The target is a PH domain-containing protein from Actinomycetes.

Target sequence: MAKNGPVYDRREQYDQIVSGLLDGERVIAVYDAIGAGTGFIGITDLRVIIQDKSFIGKKVALVSVPYSKISSVAVVSNKSFGGSFFSTSSIAVTAGTHVHEIEFRGSDKAHHVHNVVLWHITR

Starting antibody Fv, with its heavy (H:) and light (L:) chains each numbered sequentially: VH: EVQLQQSGADLVKPGASVKLSCTASGFTSTIYYIHWVKQRPEQGLEWIGRIVTGKGETKYDPKFQGKATITTDTSSNTAYLQLSSLTSEDTAVYYCASHDIFSWFSLDYWGQGTSVTVSS VL: DIQMTQSPASLSASVGETVTITCRASGNIENDLAWYQQKQGKSPQLLVYSADLLADGVPSRFSGSGSGTQYSLKINSLQPEDFGSYYCQHMHDGRATFGGGTKLEIK

Here is the predicted structure of the unmutated complex.
């Protein structure tokens, strides 16, 4: 594992992830998601953590998906062309019968998440 | 621990080419990122380009398209920067800098730099 | 393409003073900003990543801050070893962009 600390989009999201870490667990990234239903994703050296905002009544959940329970990870990137300053990209993490889909601004974050998850699940 | 060891200083004539090397050790993945950075005497840092090891994908700053070529030899964990058609503007220190797959937005490790002097 | 504007270009200060160096991005970079220190004749070294997190081994007198388009590096109680050049850096689509640098000299 790299010695460098994590990267994050928003401090409050990072702090939420840190507050729930297991002993010795290290954060790699905490990225803000766009669209409805998902707030942010954290990736650590043990798991993927997804803020699920799809509940009625303003309830939110942090869903933990250990790498050992992930069967596949997919990435789709939408290339920005011409007059757009931003493109979007998505990842889909499959665990059992559930598919967790997260969309990001730009292409960097989805690729970073994909690289880290893929490394952990192919060990 | 990650280490980047660069090749020694070069003194070259205008119009020639030079190929600089950066040998990496200590990465835990076969995929990592090698960036090349130019620094002219008493000037700032200029990004030249980057290669993804294992995949071979390159990206360049437009100012260095046609000037710089970045390659790798995965068997030796070495990245290369080739500079062509050298002029006095190419006199600089050239650094390699890197990060692994667990980092994305910072250059975590730096080589010691290679001095290239283009003299008439 | 994001442009990074760093200021001041040079700065003179005495040991024990507090200084602030700023970096402005031409668009929102979402805390994707690093700071590097380069001592005379040496390679750059990472000081701060993610705008406000210190790299391992960096003294606590260094601090990063900012959000959106405006970022700062603050050095409290300057020490003799802090003199040198400082650079901010943003990375987008695998492409790094450096600020113009700030040379910090002893007064």
């Amino acid at each position: 594992m790299a010695k460098n600390g994590p990267v994050y989009d928003r401090r409050e999201q990072y702090d939420q992830i840190v507050s729930g870490l297991l002993d010795g667990e290290r954060v790699i990234a905490v990225y803000d998601a766009i669209g409805a239903g998902t707030g942010f994703i954290g990736i650590t050296d043990l798991r993927v953590i997804i803020q699920d905002k799809s509940f009625i009544g303003k309830k939110v959940a942090l869903v933990s998906v250990p790498y050992s329970k992930i069967s596949s990870v997919a990435v789709v990137s939408n290339k920005s062309f011409g007059g757009s300053f931003f493109s979007t990209s998505s990842i889909a993490v499959t665990a059992g019968t559930h598919v967790h889909e997260i969309e990001f601004r730009g292409s960097d974050k989805a690729h970073h998440v994909h690289n880290v998850v893929l490394w952990h699940i192919t060990r | 621990e990650v280490q980047l060891q660069q090749s020694g200083a070069d003194l070259v004539k205008p119009g020639a080419s030079v190929k600089l090397s950066c040998t990496a050790s200590g990465f835990t993945s076969t995929i990592y990122y090698i960036h090349w950075v130019k620094q002219r005497p008493e000037q700032g840092l200029e990004w030249i380009g980057r290669i993804v090891t294992g995949k071979g994908e390159t990206k360049y700053d437009p100012k260095f398209q046609g000037k710089a070529t970045i390659t790798t030899d995965t068997s030796s964990n070495t990245a290369y920067l080739q500079l062509s058609s050298l002029t006095s503007e190419d006199t600089a220190v050239y650094y390699c800098a890197s990060h692994d797959i667990f980092s994305w937005f910072s250059l975590d490790y730096w080589g010691q730099g290679t001095s290239v002097t283009v003299s008439s | 393409d994001i442009q990074m504007t760093q200021s001041p270009a040079s700065l003179s200060a005495s040991v024990g003073e507090t200084v602030t160096i700023t970096c402005r991005a031409s668009g929102n970079i979402e805390n994707d900003l690093a700071w590097y220190q380069q001592k005379q004749g040496k390679s750059p070294q990472l000081l701060v990543y993610s705008a406000d997190l210190l790299a391992d081994g960096v003294p606590s007198r260094f601090s990063g801050s900012g959000s959106g388009t405006q970022y700062s590096l603050k050095i409290n109680s300057l020490q003799p070893e802090d003199f040198g050049s400082y650079y901010c850096q943003h990375m987008h689509d695998g492409r790094a962009t450096f600020g113009g640098g700030t040379k910090l000299e002893i007064k």

Every structure and outcome here is a computed view of the interface, and none was measured in a lab.

## Trial 1: Two chains at once

H:S29D/L:Y49R changed a CDR-H1 serine that grazed the target's Trp119 and a framework tyrosine that lay against its Asn4, Gly5 and Pro6, hydrogen bonding to the Gly5 backbone. Predicted binding improved, and this design became the reference.

H:Asp29 formed a hydrogen bond to Trp119, while L:Arg49 reached the Lys3 backbone and still rested on Asn4 and Gly5. Aspartate can accept a bond from an indole NH, and arginine suits exposed backbone carbonyls, so either mutation could have helped.

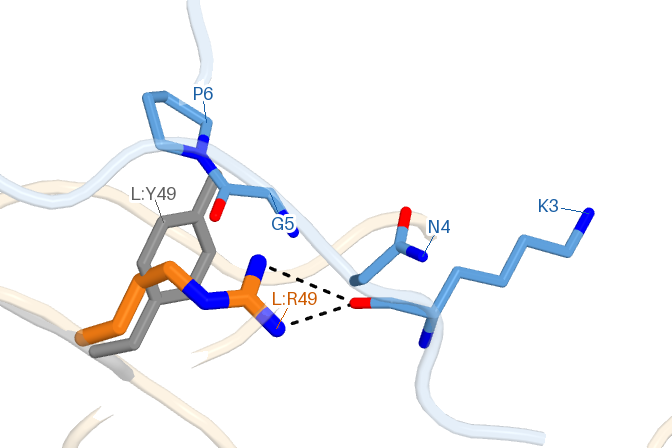
L:Y49R near Lys3 through Pro6, with the old side chain in gray, the new one in orange and target residues in blue. The close-ups each come from a single predicted structure, whose polar contacts are dashed; only those that persist from model to model count as bonds in the text.

## Trial 2: The end of CDR-H3

H:D108G/H:Y109F replaced two residues in light contact with the target's N-terminus, around Lys3 and Asn4. The modelled interaction got much weaker.

H:Phe109 settled against Asn4, but farther along the loop H:Trp104 and H:Phe105 lost packing on the target's Asp108 and Lys109. Glycine may have loosened CDR-H3, although the pair was not separated.

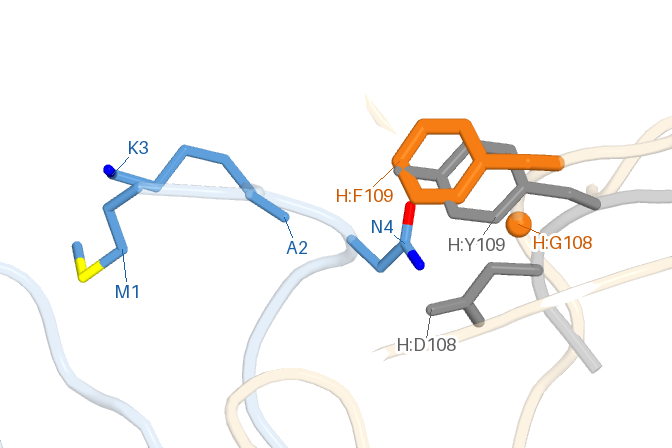
H:D108G/H:Y109F beside target residues Met1 through Asn4.

## Trial 3: Two acidic residues

H:D108E/L:E30Q lengthened the same aspartate and neutralized a CDR-L1 glutamate. That glutamate formed salt bridges with Arg105 and Lys109 but also sat near the acidic Asp9 and Asp32. Predicted affinity was far lower.

L:Gln30 hydrogen bonded to Lys109, and H:Glu108 only brushed Asn4. Several CDR-H3 contacts shifted again, suggesting that H:Asp108 helps shape the loop, though the light-chain mutation may have contributed.

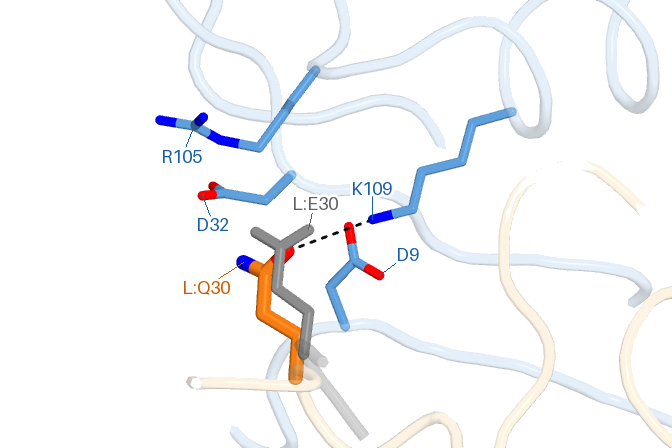
L:E30Q among the target's Asp9, Asp32, Arg105 and Lys109.

## Trial 4: Around the N-terminus

H:D108N/L:R49L turned that aspartate into an amide and replaced the arginine that touched Lys3, Asn4 and Gly5. This variant was expected to be a weaker binder.

H:Asn108 gained hydrogen bonds to the Lys3 backbone and Asn4, whereas L:Leu49 touched only Gly5. Elsewhere, bonds to Asn4, His112 and Asn115 disappeared. Every replacement of H:Asp108 had now accompanied a decline, but always alongside another mutation.

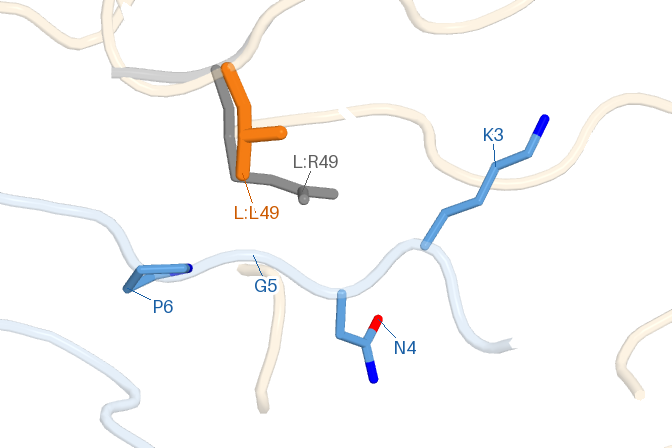
L:R49L beside the target's Lys3, Asn4, Gly5 and Pro6.

## Trial 5: An aspartate in CDR-L2

L:D52Q altered a residue that packed against Tyr8, hydrogen bonded to it and formed a salt bridge with Arg11. Predicted binding was sharply reduced.

The complex could no longer be placed reliably. Glutamine is neutral and longer, so it probably gave up the attraction to Arg11 and fitted less well beside Tyr8.

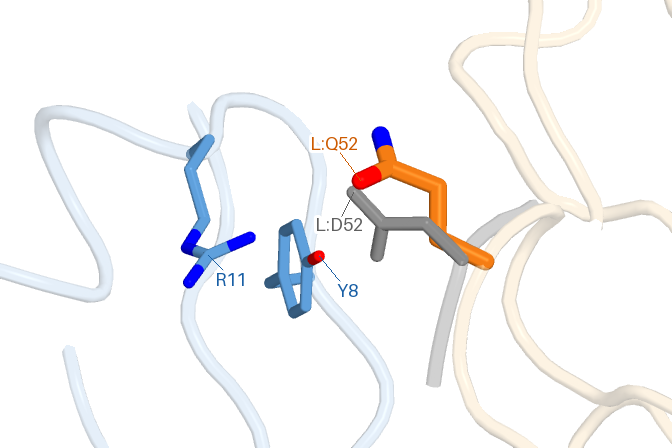
L:D52Q with the target's Tyr8 and Arg11.

## Trial 6: A lysine and a leucine

H:K55R/L:L53Q changed a CDR-H2 lysine that skimmed Asn115 and a CDR-L2 leucine nestled against Pro6, Tyr8 and Tyr14. Predicted binding was much weaker.

H:Arg55 remained peripheral, while L:Gln53 kept Pro6 and Tyr8 but lost Tyr14. The likelier cost was putting a polar amide against a patch of hydrophobic rings.

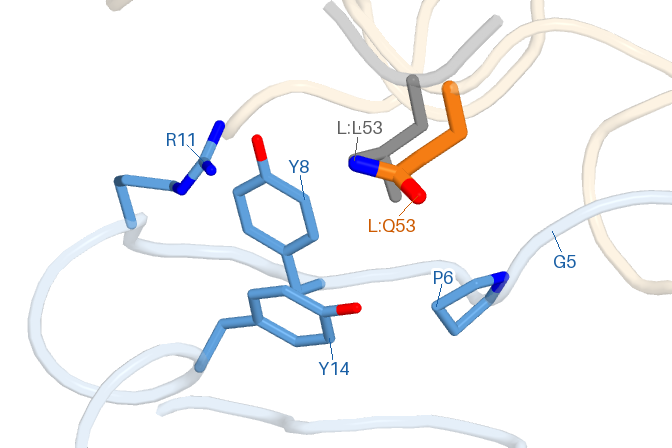
L:L53Q near the target's Pro6, Tyr8, Arg11 and Tyr14.

## Trial 7: Aromatics beside Tyr8

L:N31Y/L:S50F enlarged two small residues. The CDR-L1 asparagine lightly touched Tyr8 and Asp9, and the CDR-L2 serine lay against Tyr8 and bonded to its backbone. Predicted affinity fell steeply.

No dependable binding arrangement emerged. One or both rings may have crowded the target's loop, and phenylalanine also lacks serine's hydrogen-bonding hydroxyl.

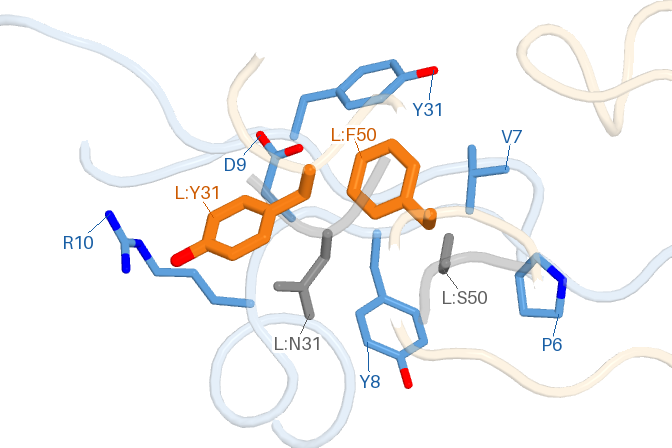
L:N31Y/L:S50F alongside target residues Pro6 through Arg10 and Tyr31.

## Trial 8: Light-chain position 53

L:L53N changed only the leucine that contacted Pro6, Tyr8 and Tyr14. The result was expected to be a far weaker binder.

Its position on the target was uncertain. Together with the earlier glutamine variant, this suggests that the patch needs a hydrophobic partner.

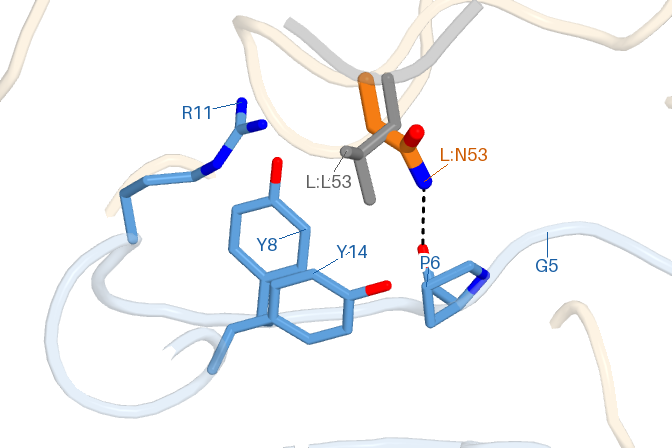
L:L53N near the target's Pro6, Tyr8, Arg11 and Tyr14.

## Trial 9: A glycine in CDR-L3

L:G94D added an acidic side chain to a residue whose backbone hydrogen bonded to the target's Asp108. The modelled interaction got stronger, and the mutation joined the reference.

L:Asp94 hardly touched Asp108, and L:His92 made a hydrogen bond to it instead. These contacts do not readily explain the gain, especially with another negative charge nearby. Replacing a flexible glycine may have steadied the loop.

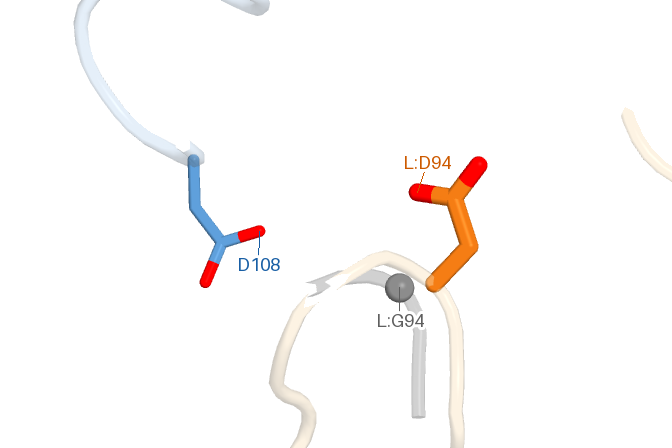
L:G94D next to the target's Asp108.

## Trial 10: Two rings in CDR-H3

H:F102S/H:Y109L replaced a phenylalanine resting on Trp119 and a tyrosine that now packed against Lys3 and hydrogen bonded to Asn4. Predicted binding dropped dramatically.

The model found no convincing placement. Serine cannot cover a tryptophan as phenylalanine does, which is a plausible cause, but the tyrosine's hydroxyl was removed too.

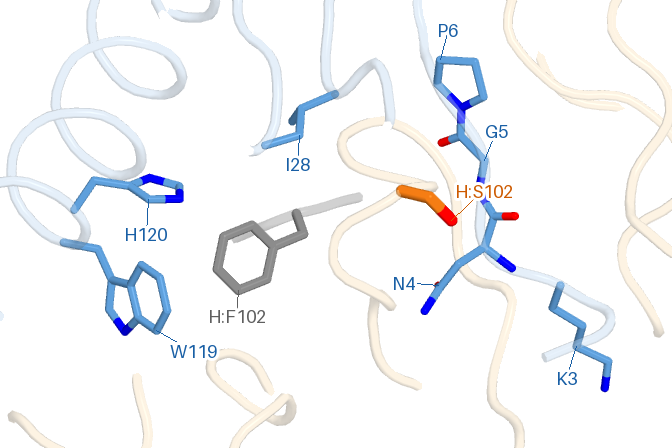
H:F102S, overlaid on the earlier design's pose, with target residues including Ile28, Trp119 and His120.

## Trial 11: CDR-L1 and CDR-L3

L:E30T/L:H92K replaced the glutamate paired with Arg105 and Lys109 and the histidine bonded to the target's Asp108. Predicted affinity was higher, and both mutations were carried into the reference.

L:Thr30 packed against Asp9, while L:Lys92 made only slight contact with Asp108. The salt bridges were therefore dispensable in this design. Less negative charge near these target aspartates may have helped, but neither mutation can be credited alone.

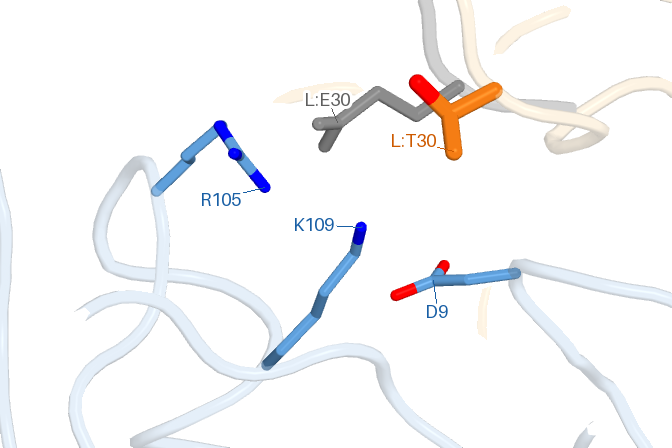
L:E30T with the target's Asp9, Arg105 and Lys109.

## Trial 12: Two serines

H:D29S/H:F105S restored the original serine at a position now barely reaching Trp119 and Arg123, and removed a CDR-H3 ring seated against the target's Tyr31, Asp108 and Lys109. The modelled interaction became far weaker.

No reliable pose remained. Because the starting design had docked with H:Ser29, losing the phenylalanine's broad packing surface is the likelier explanation.

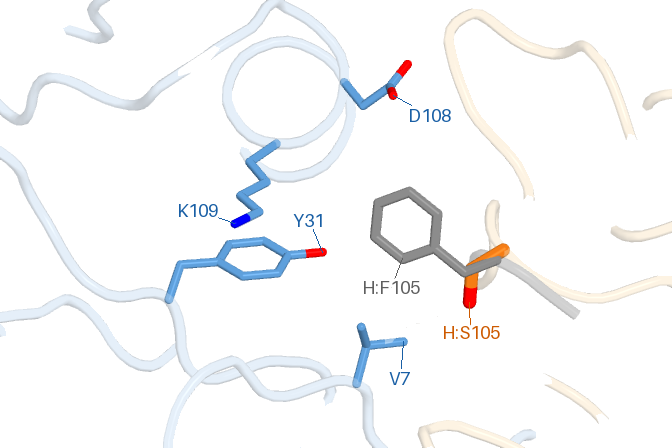
H:F105S among the target's Val7, Tyr31, Asp108 and Lys109.

## Trial 13: An isoleucine in CDR-H3

H:I101H changed a residue that packed against Asn115 and Trp119 and bonded to His112 through its backbone. Predicted binding was greatly reduced.

Histidine kept the backbone bond and the Asn115 contact but lost Trp119. A flat, polar ring probably fits this part of the helix less well than a branched hydrocarbon.

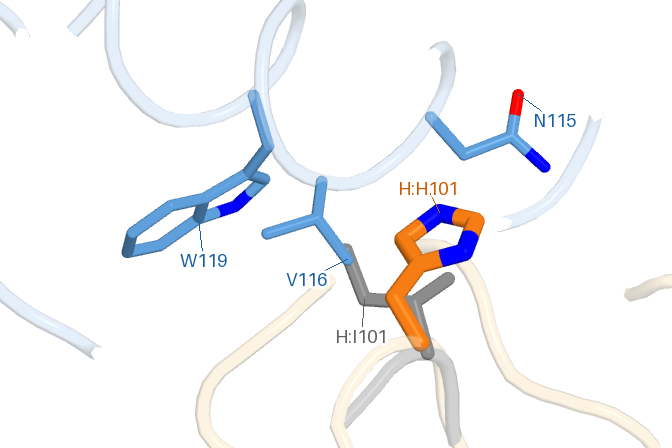
H:I101H against the target's Asn115, Val116 and Trp119.

## Trial 14: Both CDR3 loops

H:Y109A/L:D93S trimmed the tyrosine bonded to Asn4 and neutralized a CDR-L3 aspartate that sat close to the target's Asp108, bonding to it through the backbone. Predicted binding was essentially unchanged, and the reference stayed as it was.

H:Ala109 made no lasting contact, while L:Ser93 preserved the backbone bond. Either both side chains mattered little, or relief of charge repulsion offset the lost tyrosine. This also points toward H:F102S as the costlier mutation in trial 10.

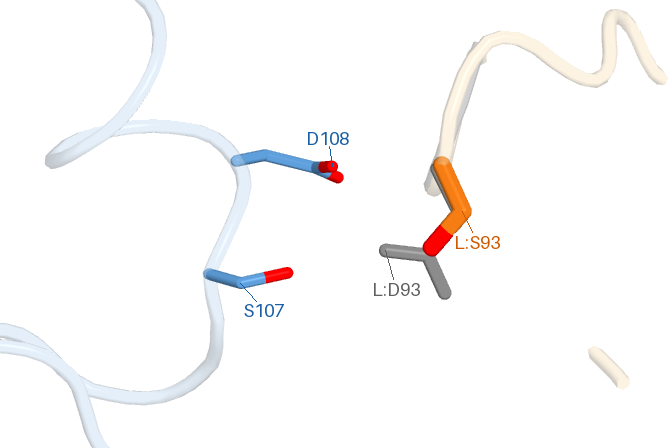
L:D93S beside the target's Ser107 and Asp108.

## Trial 15: A tryptophan in CDR-H3

H:W104R replaced an indole that lay against His112 and hydrogen bonded to the backbone of the target's Asp108. Predicted affinity was much lower.

Arginine still touched His112 but formed no salt bridge with Asp108. H:Tyr33 and H:Ile101 lost contacts with Asn115, and H:Phe105 lost its packing on Tyr31. The rigid indole may help hold its neighbors in place.

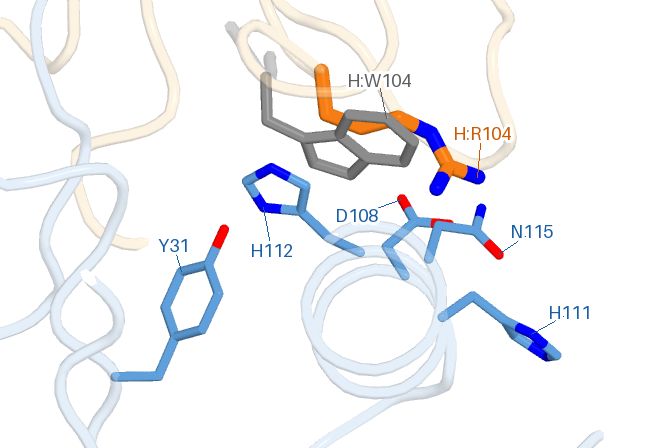
H:W104R with the target's Tyr31, Asp108, His111, His112 and Asn115.

## Trial 16: A threonine in CDR-H1

H:T28V swapped a hydroxyl for a methyl on a residue with no consistent target contact. Predicted binding was far weaker.

The complex had no well-defined arrangement, and the contacts do not explain why. The hydroxyl might support the shape of CDR-H1.

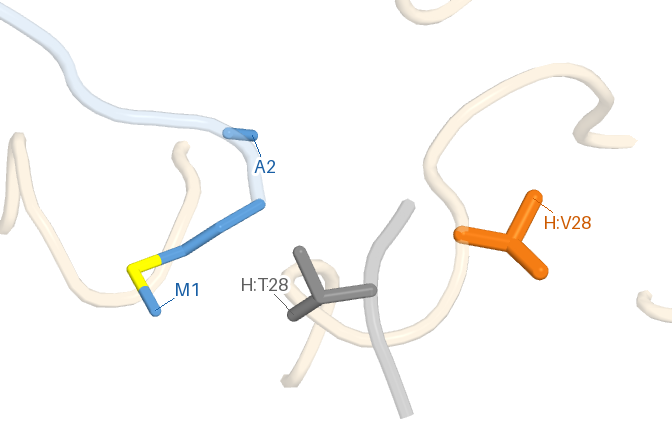
H:T28V, overlaid on the earlier design's pose, with the target's Met1 and Ala2.

## What this target wants

The best design came from trial 11 and carried H:S29D/L:E30T/L:Y49R/L:H92K/L:G94D. It was expected to be a much stronger binder than the starting antibody, with moderate confidence in the modelled interface.

Final sequence: VH: EVQLQQSGADLVKPGASVKLSCTASGFTDTIYYIHWVKQRPEQGLEWIGRIVTGKGETKYDPKFQGKATITTDTSSNTAYLQLSSLTSEDTAVYYCASHDIFSWFSLDYWGQGTSVTVSS VL: DIQMTQSPASLSASVGETVTITCRASGNITNDLAWYQQKQGKSPQLLVRSADLLADGVPSRFSGSGSGTQYSLKINSLQPEDFGSYYCQHMKDDRATFGGGTKLEIK

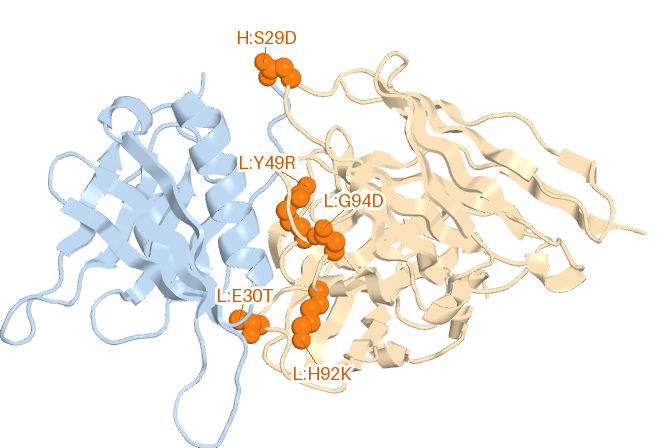
The final complex, with the target in pale blue, the binder in pale orange and side chains that differ from the start as orange spheres.

The predictions favored large hydrophobic side chains in CDR-H3, set against the target's helix from Asp108 to Trp119. H:Ile101 and H:Phe102 covered Trp119, H:Trp104 lay on His112, and H:Phe105 bridged Tyr31, Asp108 and Lys109. Polar replacements fared badly throughout this stretch, with the clearest evidence at H:Ile101 and H:Trp104, which were tested alone.

Around the target's Tyr8, the predictions favored an acid at L:52 to meet Arg11, a hydrophobic residue at L:53 for Pro6 and Tyr14, and probably small polar residues at L:31 and L:50. L:Arg49 suited the nearby exposed backbone, although its effect was never isolated.

The gains came around these two patches, including aspartate at L:94 and the pairing of threonine at L:30 with lysine at L:92. The predictions argue against losing the charge at L:52, making the hydrophobic contacts polar or crowding Tyr8. They also favor keeping H:Thr28 and, less certainly, H:Asp108, even though both made little or no contact with the target.